Designing a minibinder against a FixH family protein

The target is a FixH family protein from Cypionkella, possibly a single domain of it: MNIKHPARSFVLAQALTLAATFGALAAPEDYTFKIIGSELHQGAGAAITVSPTDLRTNAPASDAVIFTTRLDMAPEGMEGMTTPVEAVASGIPGQYQFKADLAMAGDWRFQIAAKVQGEAETVQGELILGVKP

The starting binder is: MSLEELVKQFSEEELKKFFMEALQKIWANDEEYEKLKKDGDKEAEKKYREERYKSKDELMKLYRENRKKFQ

The two are predicted to dock like this:
Amino acid sequence: MNIKHPARSFVLAQALTLAATFGALAAPEDYTFKIIGSELHQGAGAAITVSPTDLRTNAPASDAVIFTTRLDMAPEGMEGMTTPVEAVASGIPGQYQFKADLAMAGDWRFQIAAKVQGEAETVQGELILGVKP
Amino acid sequence: MSLEELVKQFSEEELKKFFMEALQKIWANDEEYEKLKKDGDKEAEKKYREERYKSKDELMKLYRENRKKFQ
């Protein structure tokens, strides 16, 4: 009966070793996405600005390519309620701007996937946007 | 039977589906709104937009009220 506990402990130790092996490389959890700017209000063509930030240095990732976005009302229980997200130029390194129609006040989920220069894995993030009337 | 009475009988999934579809119909691919924008009549566009937001707000209020029993 006690043999199973040593096997589980060995597997956990092996998992920790793999995490330590990747400690020199940035992992998705080493980044966060920050909302830049003022409060969001419902309306057409709302501007949403995000900054992917390296938590290890507290520096914005000025060499990121955001290749997937999704904006939906999953926090309101309506995951199928989506709106198109259009990338637009921000003119500021490390800041990435989007336009979207925020047709309803409430909480929106903004999911983002980015490639950051020098990172092996995709950087992913999720933001909850509080949209006011 | 009123809408308020009908939605009280919905399961959580029926409630979410019904309101998601209703809200989607109000704002997505609205040919009338796009025509008003193209015509450049800013007063008509504003009035139409305000009615659309009011309808959405009323639906969201009813949705949130009835969703509470599943929270």

Every structure and binding effect described here is predicted by computer, with no experimental measurement behind it.

What happens if the binder takes K16D and Y63K, when Lys16 rests against the target's Gly77, and Tyr63 lies on its Met78 and hydrogen-bonds to its Glu76 backbone? The predicted effect is negative, and the start remains the incumbent, the best design so far. The mutant cannot be placed reliably, perhaps because lysine lacks a ring to cover methionine.

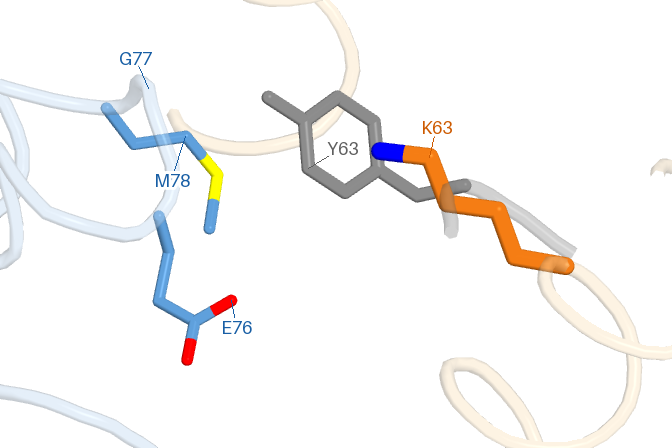
Y63K overlaid on the incumbent's pose near target Glu76, Gly77 and Met78, with the old side chain gray, the new one orange and target residues blue. Only one of the repeated predictions is pictured each time, with dashes for its possible hydrogen bonds; the description keeps to bonds found in a majority of the models.

How about W27F with R52N, where Trp27 touches the target's Ala103 and Arg52 has no steady partner? This pair has a negative predicted effect. No dependable binding arrangement emerges, and either substitution could be responsible.

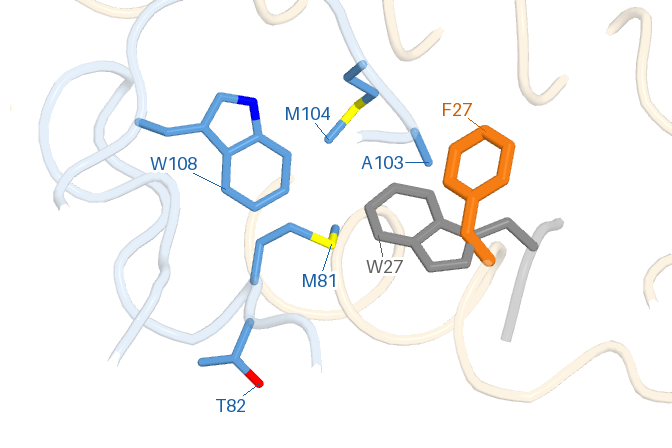
W27F overlaid on the incumbent's pose near target Met81, Thr82 and Ala103.

What do K16L and K56R do? Lys16 meets the target's Gly77, while Lys56 lies against its Ala103 and Met104 and hydrogen-bonds to the Ala103 backbone. The predicted effect is negative, with the docking uncertain. Arginine keeps the charge, so leucine, which cannot donate a side-chain hydrogen bond, may be the costlier change.

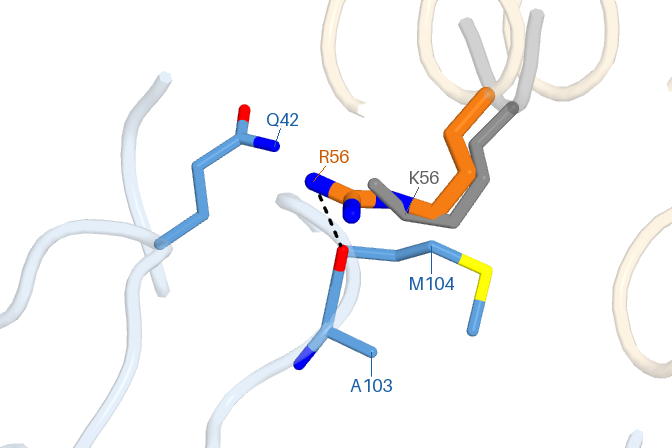
K56R near target Gln42, Ala103 and Met104.

Suppose Q24V joins Y63N: what follows? Gln24 hydrogen-bonds to the target's Gly80 backbone and touches its Met81, and Tyr63 covers its Met78. In prediction, the effect is negative and the placement unsettled. Both replacements are shorter and may fall short of the target's loop.

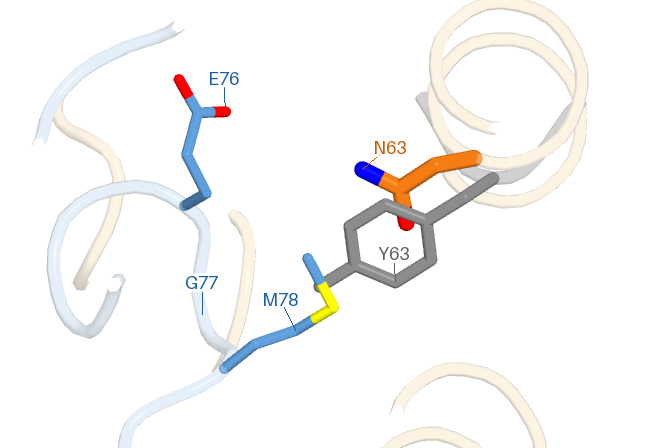
Y63N overlaid on the incumbent's pose near target Glu76, Gly77 and Met78.

What if those two positions take Q24H and Y63L, along with D57A at an aspartate that only grazes the target's Gln42? A negative effect is predicted, without a trustworthy complex. Leucine could suit methionine, but it lacks tyrosine's reach and hydroxyl, which may be part of the cost.

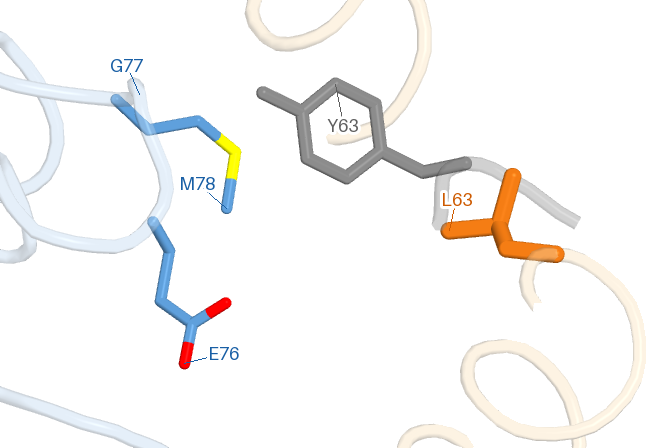
Y63L overlaid on the incumbent's pose near target Glu76, Gly77 and Met78.

How does the binder respond to K16N and K56Y, replacing the lysines beside the target's Gly77 and Ala103? The predicted effect comes out negative, and the mutant's position is unclear. Asparagine may be too short, or tyrosine too bulky.

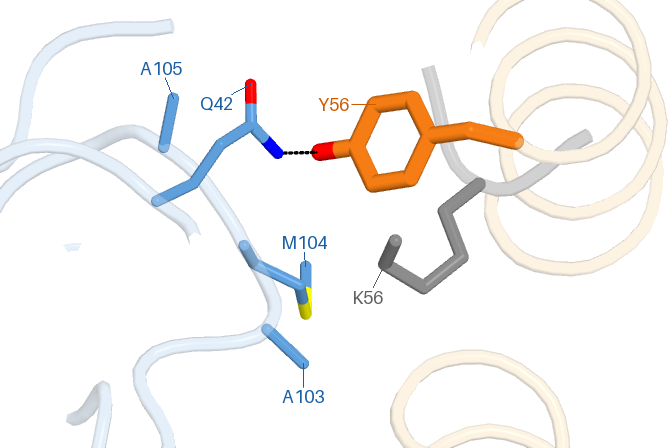
K56Y near target Gln42, Ala103, Met104 and Ala105.

What about Q24K with K56R, at the residues that hydrogen-bond to the target's Gly80 and Ala103 backbones? The predicted effect is about neutral, so the incumbent stays. Both bonds survive, and Lys24 still touches the target's Met81, though Arg56 loses its Met104 contact. Long hydrogen-bond donors seem interchangeable here, which casts more suspicion on K16L earlier.

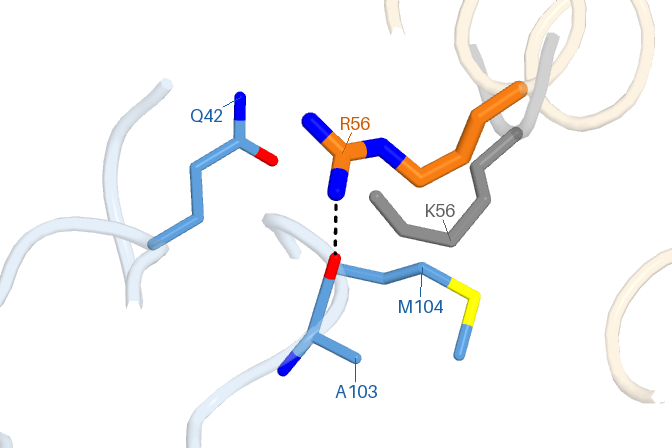
K56R beside target Gln42, Ala103 and Met104.

Now consider Y53K and K56L. Tyr53 only brushes the target's Gly43, Ala44 and Ala103, while Lys56 contacts its Ala103 and Met104, so what should we expect? The predicted effect is positive, and this mutant becomes the incumbent. Lys53 lies against the target's Gln42 and Pro133, and Leu56 keeps Met104 while giving up the backbone bond. The binder's Trp27 also reaches the target's Asp101, and Asp57 hydrogen-bonds to its Gln42. Leucine plausibly suits this nonpolar patch better than a charge does, though the substitutions share the credit.

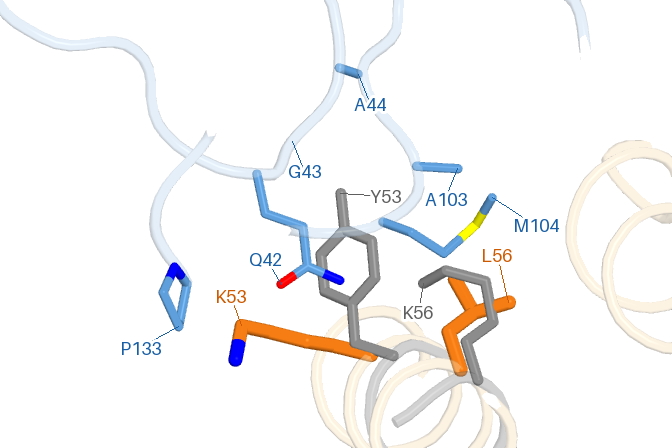
K56L and Y53K near target Gln42, Ala103, Met104 and Pro133.

What comes of M20K and K53Y, given that Met20 lies over the target's Gly80 and Met81, and Lys53 against its Gln42 and Pro133? Their predicted effect is negative, with no reliable docking. Burying a charge beside methionine is probably costly, and restoring tyrosine may undo some of the previous gain.

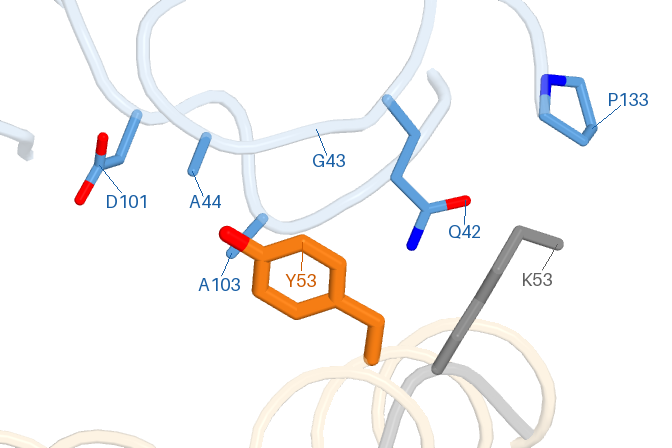
K53Y near target Gln42, Ala44, Ala103 and Pro133.

And W27F with R49L, when Trp27 now touches the target's Asp101 and Ala103, and Arg49 holds nothing steadily? The predicted effect is strongly positive, giving a new incumbent. Phe27 keeps both contacts and adds the target's Met81, while Leu49 meets its Ala44. The binder's Arg52 forms a salt bridge with the target's Asp101, although Asp30 approaches that same negative charge and Leu23 loses Met81. Better nonpolar fit and the bridge probably outweigh these costs. W27F fared differently with R52N, perhaps because that ruled out the bridge, but the background also differed.

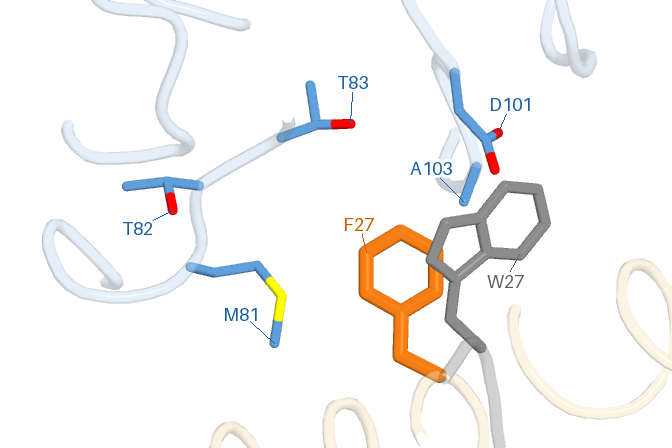
W27F near target Met81, Thr83, Asp101 and Ala103.

How do L49W and R64Q fare? Leu49 touches the target's Ala44, and Arg64 makes a salt bridge with its Glu76 and a hydrogen bond to its Ala105 backbone. Here the predicted effect is strongly negative, and the complex is uncertain. Glutamine cannot supply the charge, and tryptophan may crowd the site.

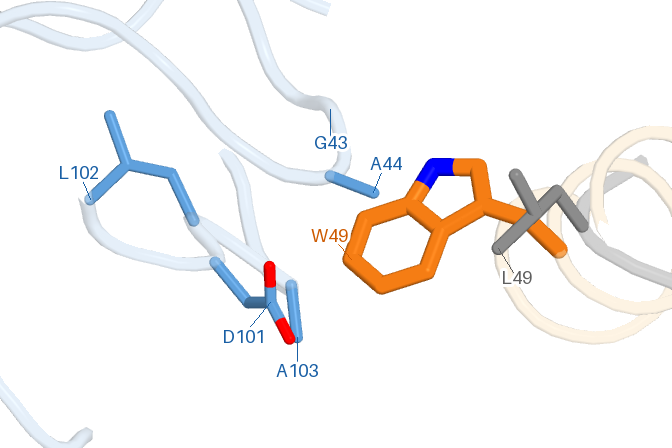
L49W near target Gly43, Ala44 and Ala103.

What of Q24N and R67E, with Gln24 against the target's Met81 and Arg67 touching its Glu76 and bonding to that backbone? A strongly negative effect is predicted, with no dependable placement. Glutamate cannot donate that hydrogen bond and would likely repel Glu76.

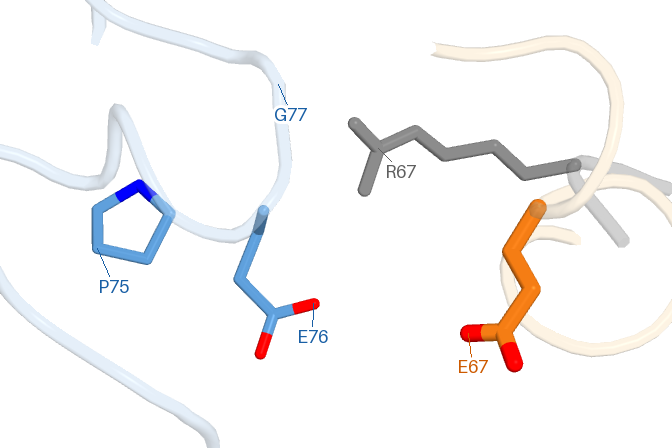
R67E overlaid on the incumbent's pose near target Pro75, Glu76 and Gly77.

Where do Q24K and A28I lead, when Gln24 touches the target's Met81 and Ala28, in a binder loop, has no steady contact? The predicted effect is positive, and the mutant takes over as incumbent. Lys24 stays on Met81, while Ile28 skims Met81 and Thr82. The binder's Leu23 regains Met81, and Asp30 no longer sits near the target's Asp101. Fuller cover of the methionine and less repulsion could explain the gain.

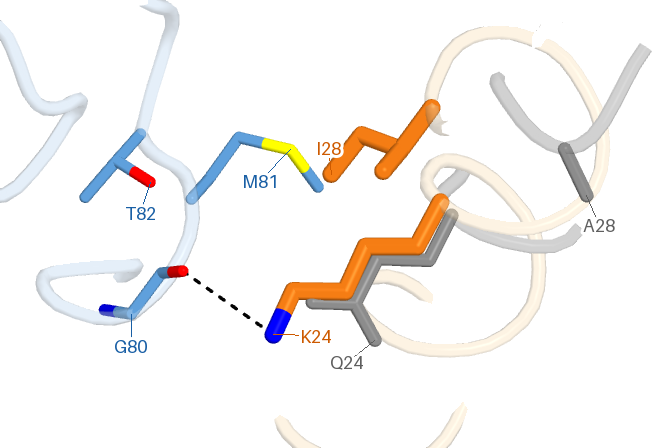
Q24K and A28I near target Gly80, Met81 and Thr82.

What do K35R and L62I change, at positions without steady target contacts? The predicted effect is roughly neutral, and the incumbent stands. Neither conservative replacement engages the target, and the binder's Phe27 loses contact with the target's Thr83 and Asp101 at little apparent cost.

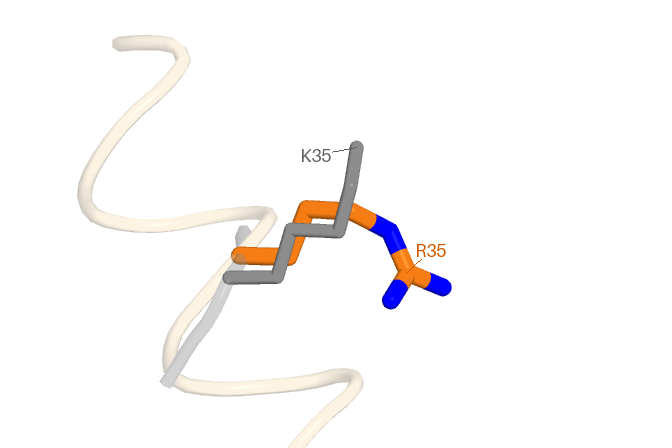
K35R, with no target residue close enough to draw.

What follows from K53E and R64Q, where Lys53 meets the target's Gln42 and Arg64 holds its Glu76 and Ala105? The predicted effect is sharply negative, leaving the docking unresolved. R64Q has now suffered with different partners, which points toward the salt bridge, though the charge reversal at 53 may also hurt.

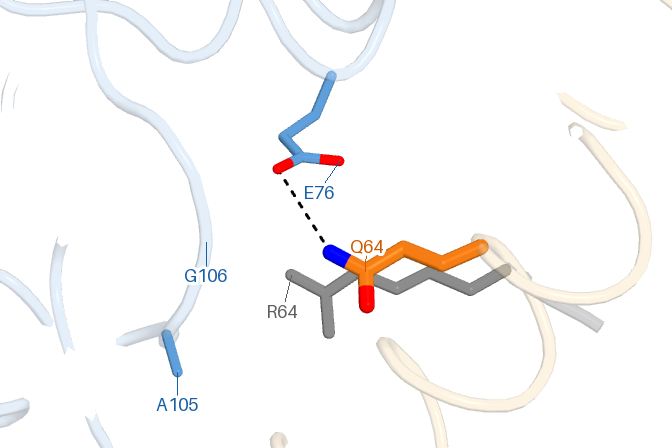
R64Q near target Glu76, Ala105 and Gly106.

How about L6K, K17E and K25G, all replacing residues with no steady hold on the target? For this mutant the predicted effect is positive, and it becomes the incumbent. None of the new residues makes a steady contact, and the binder's Phe27 loses the target's Thr83. The contacts do not explain the improvement.

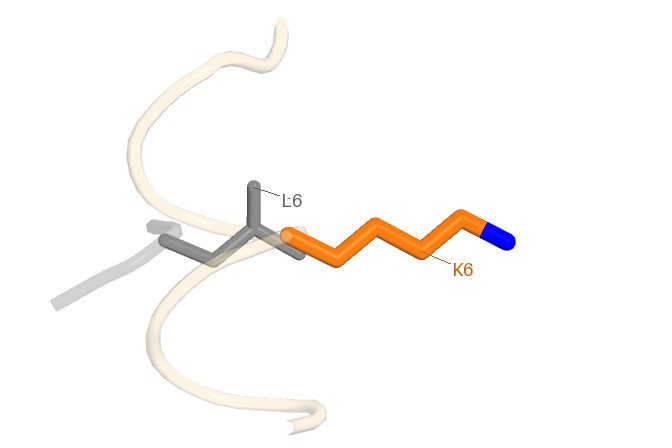
L6K, with no target residue within drawing range.

What happens with F27R, Y63N and R67H? Phe27 lies among the target's Met81, Asp101, Ala103 and Met104, Tyr63 covers its Met78, and both Tyr63 and Arg67 bond to its Glu76 backbone. The effect is predicted to be strongly negative, with no reliable arrangement. Putting a charge in a largely nonpolar site while shortening both donors probably removes too much support.

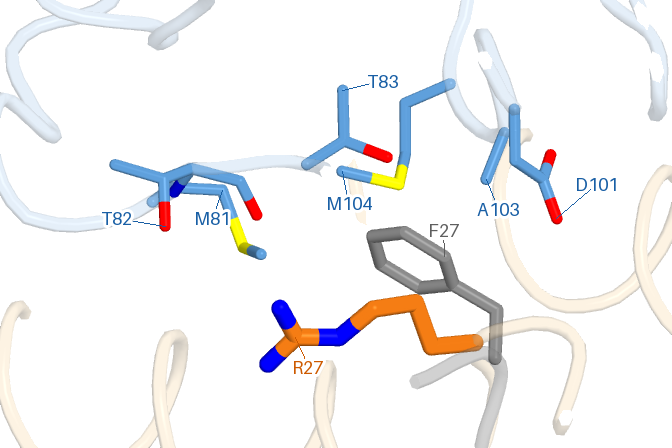
F27R overlaid on the incumbent's pose near target Met81, Asp101, Ala103 and Met104.

And if R64H and R67A replace the arginines holding the target's Glu76 side chain and backbone? The predicted effect is heavily negative, and the placement is doubtful. Histidine is shorter and mostly uncharged, and alanine's side chain cannot hydrogen-bond, so Glu76 likely goes unpartnered.

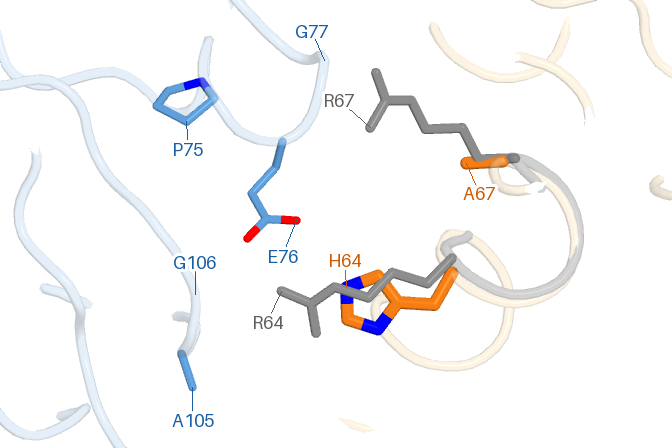
R64H and R67A overlaid on the incumbent's pose near target Glu76, Gly77 and Ala105.

What results from Y33V, L56W and R64Y, when Tyr33 touches the target's Ala44, Leu56 its Ala103 and Met104, and Arg64 its Glu76 and Ala105? Together they have a strongly negative predicted effect and no trustworthy docking. The salt bridge is again impossible, and tryptophan may be too large at 56, as tyrosine may have been.

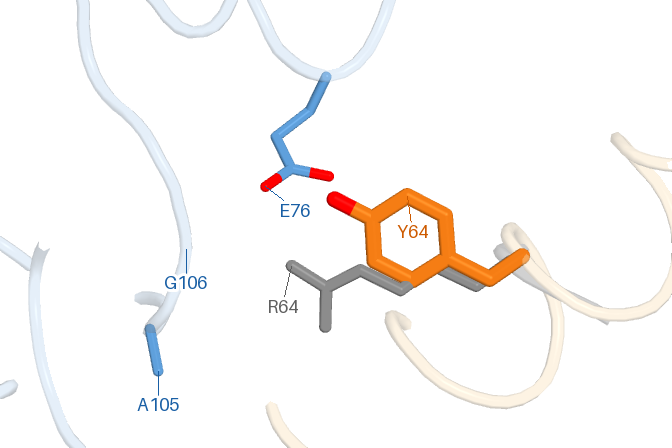
R64Y overlaid on the incumbent's pose near target Glu76, Ala105 and Gly106.

The best design overall carries L6K, K17E, Q24K, K25G, W27F, A28I, R49L, Y53K and K56L. It is predicted to be far better than the start, with a confidently modelled interface, and its sequence is: MSLEEKVKQFSEEELKEFFMEALKGIFINDEEYEKLKKDGDKEAEKKYLEERKKSLDELMKLYRENRKKFQ

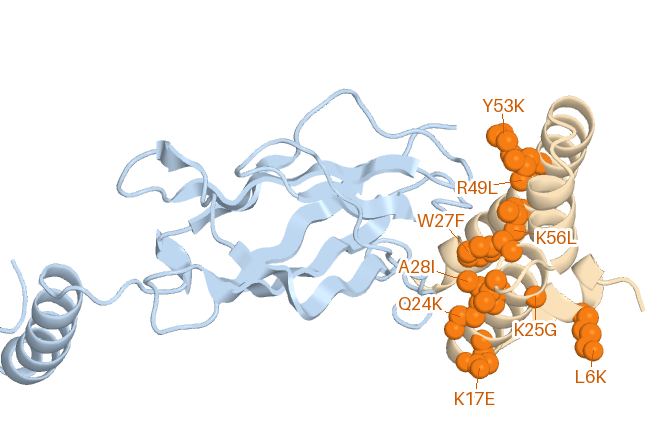
The final complex, with the target pale blue, the binder pale orange and side chains that differ from the start as orange spheres.

So what does this target want? The predictions favor nonpolar cover for its loop methionines, Met78, Met81 and Met104, supplied by the binder's Met20, Leu23, Phe27, Leu56, Met60 and Tyr63, with Tyr33 and Leu49 against its Ala44. Around that core they favor long donors reaching the target's backbone: Lys16 to Gly77, Lys24 to Gly80, Tyr63 and Arg67 to Glu76, and Arg64 to Ala105. The binder's Arg64 and Arg52 pair with the target's acidic Glu76 and Asp101, while Lys53 and Asp57 engage its Gln42.

The predictions disfavor charges at binder positions 20 and 27, large rings at 49 and 56, shorter side chains at 16 and 24, and replacing Tyr63, Arg64 or Arg67. Every mutant combines substitutions, so each of these single-position preferences remains an inference.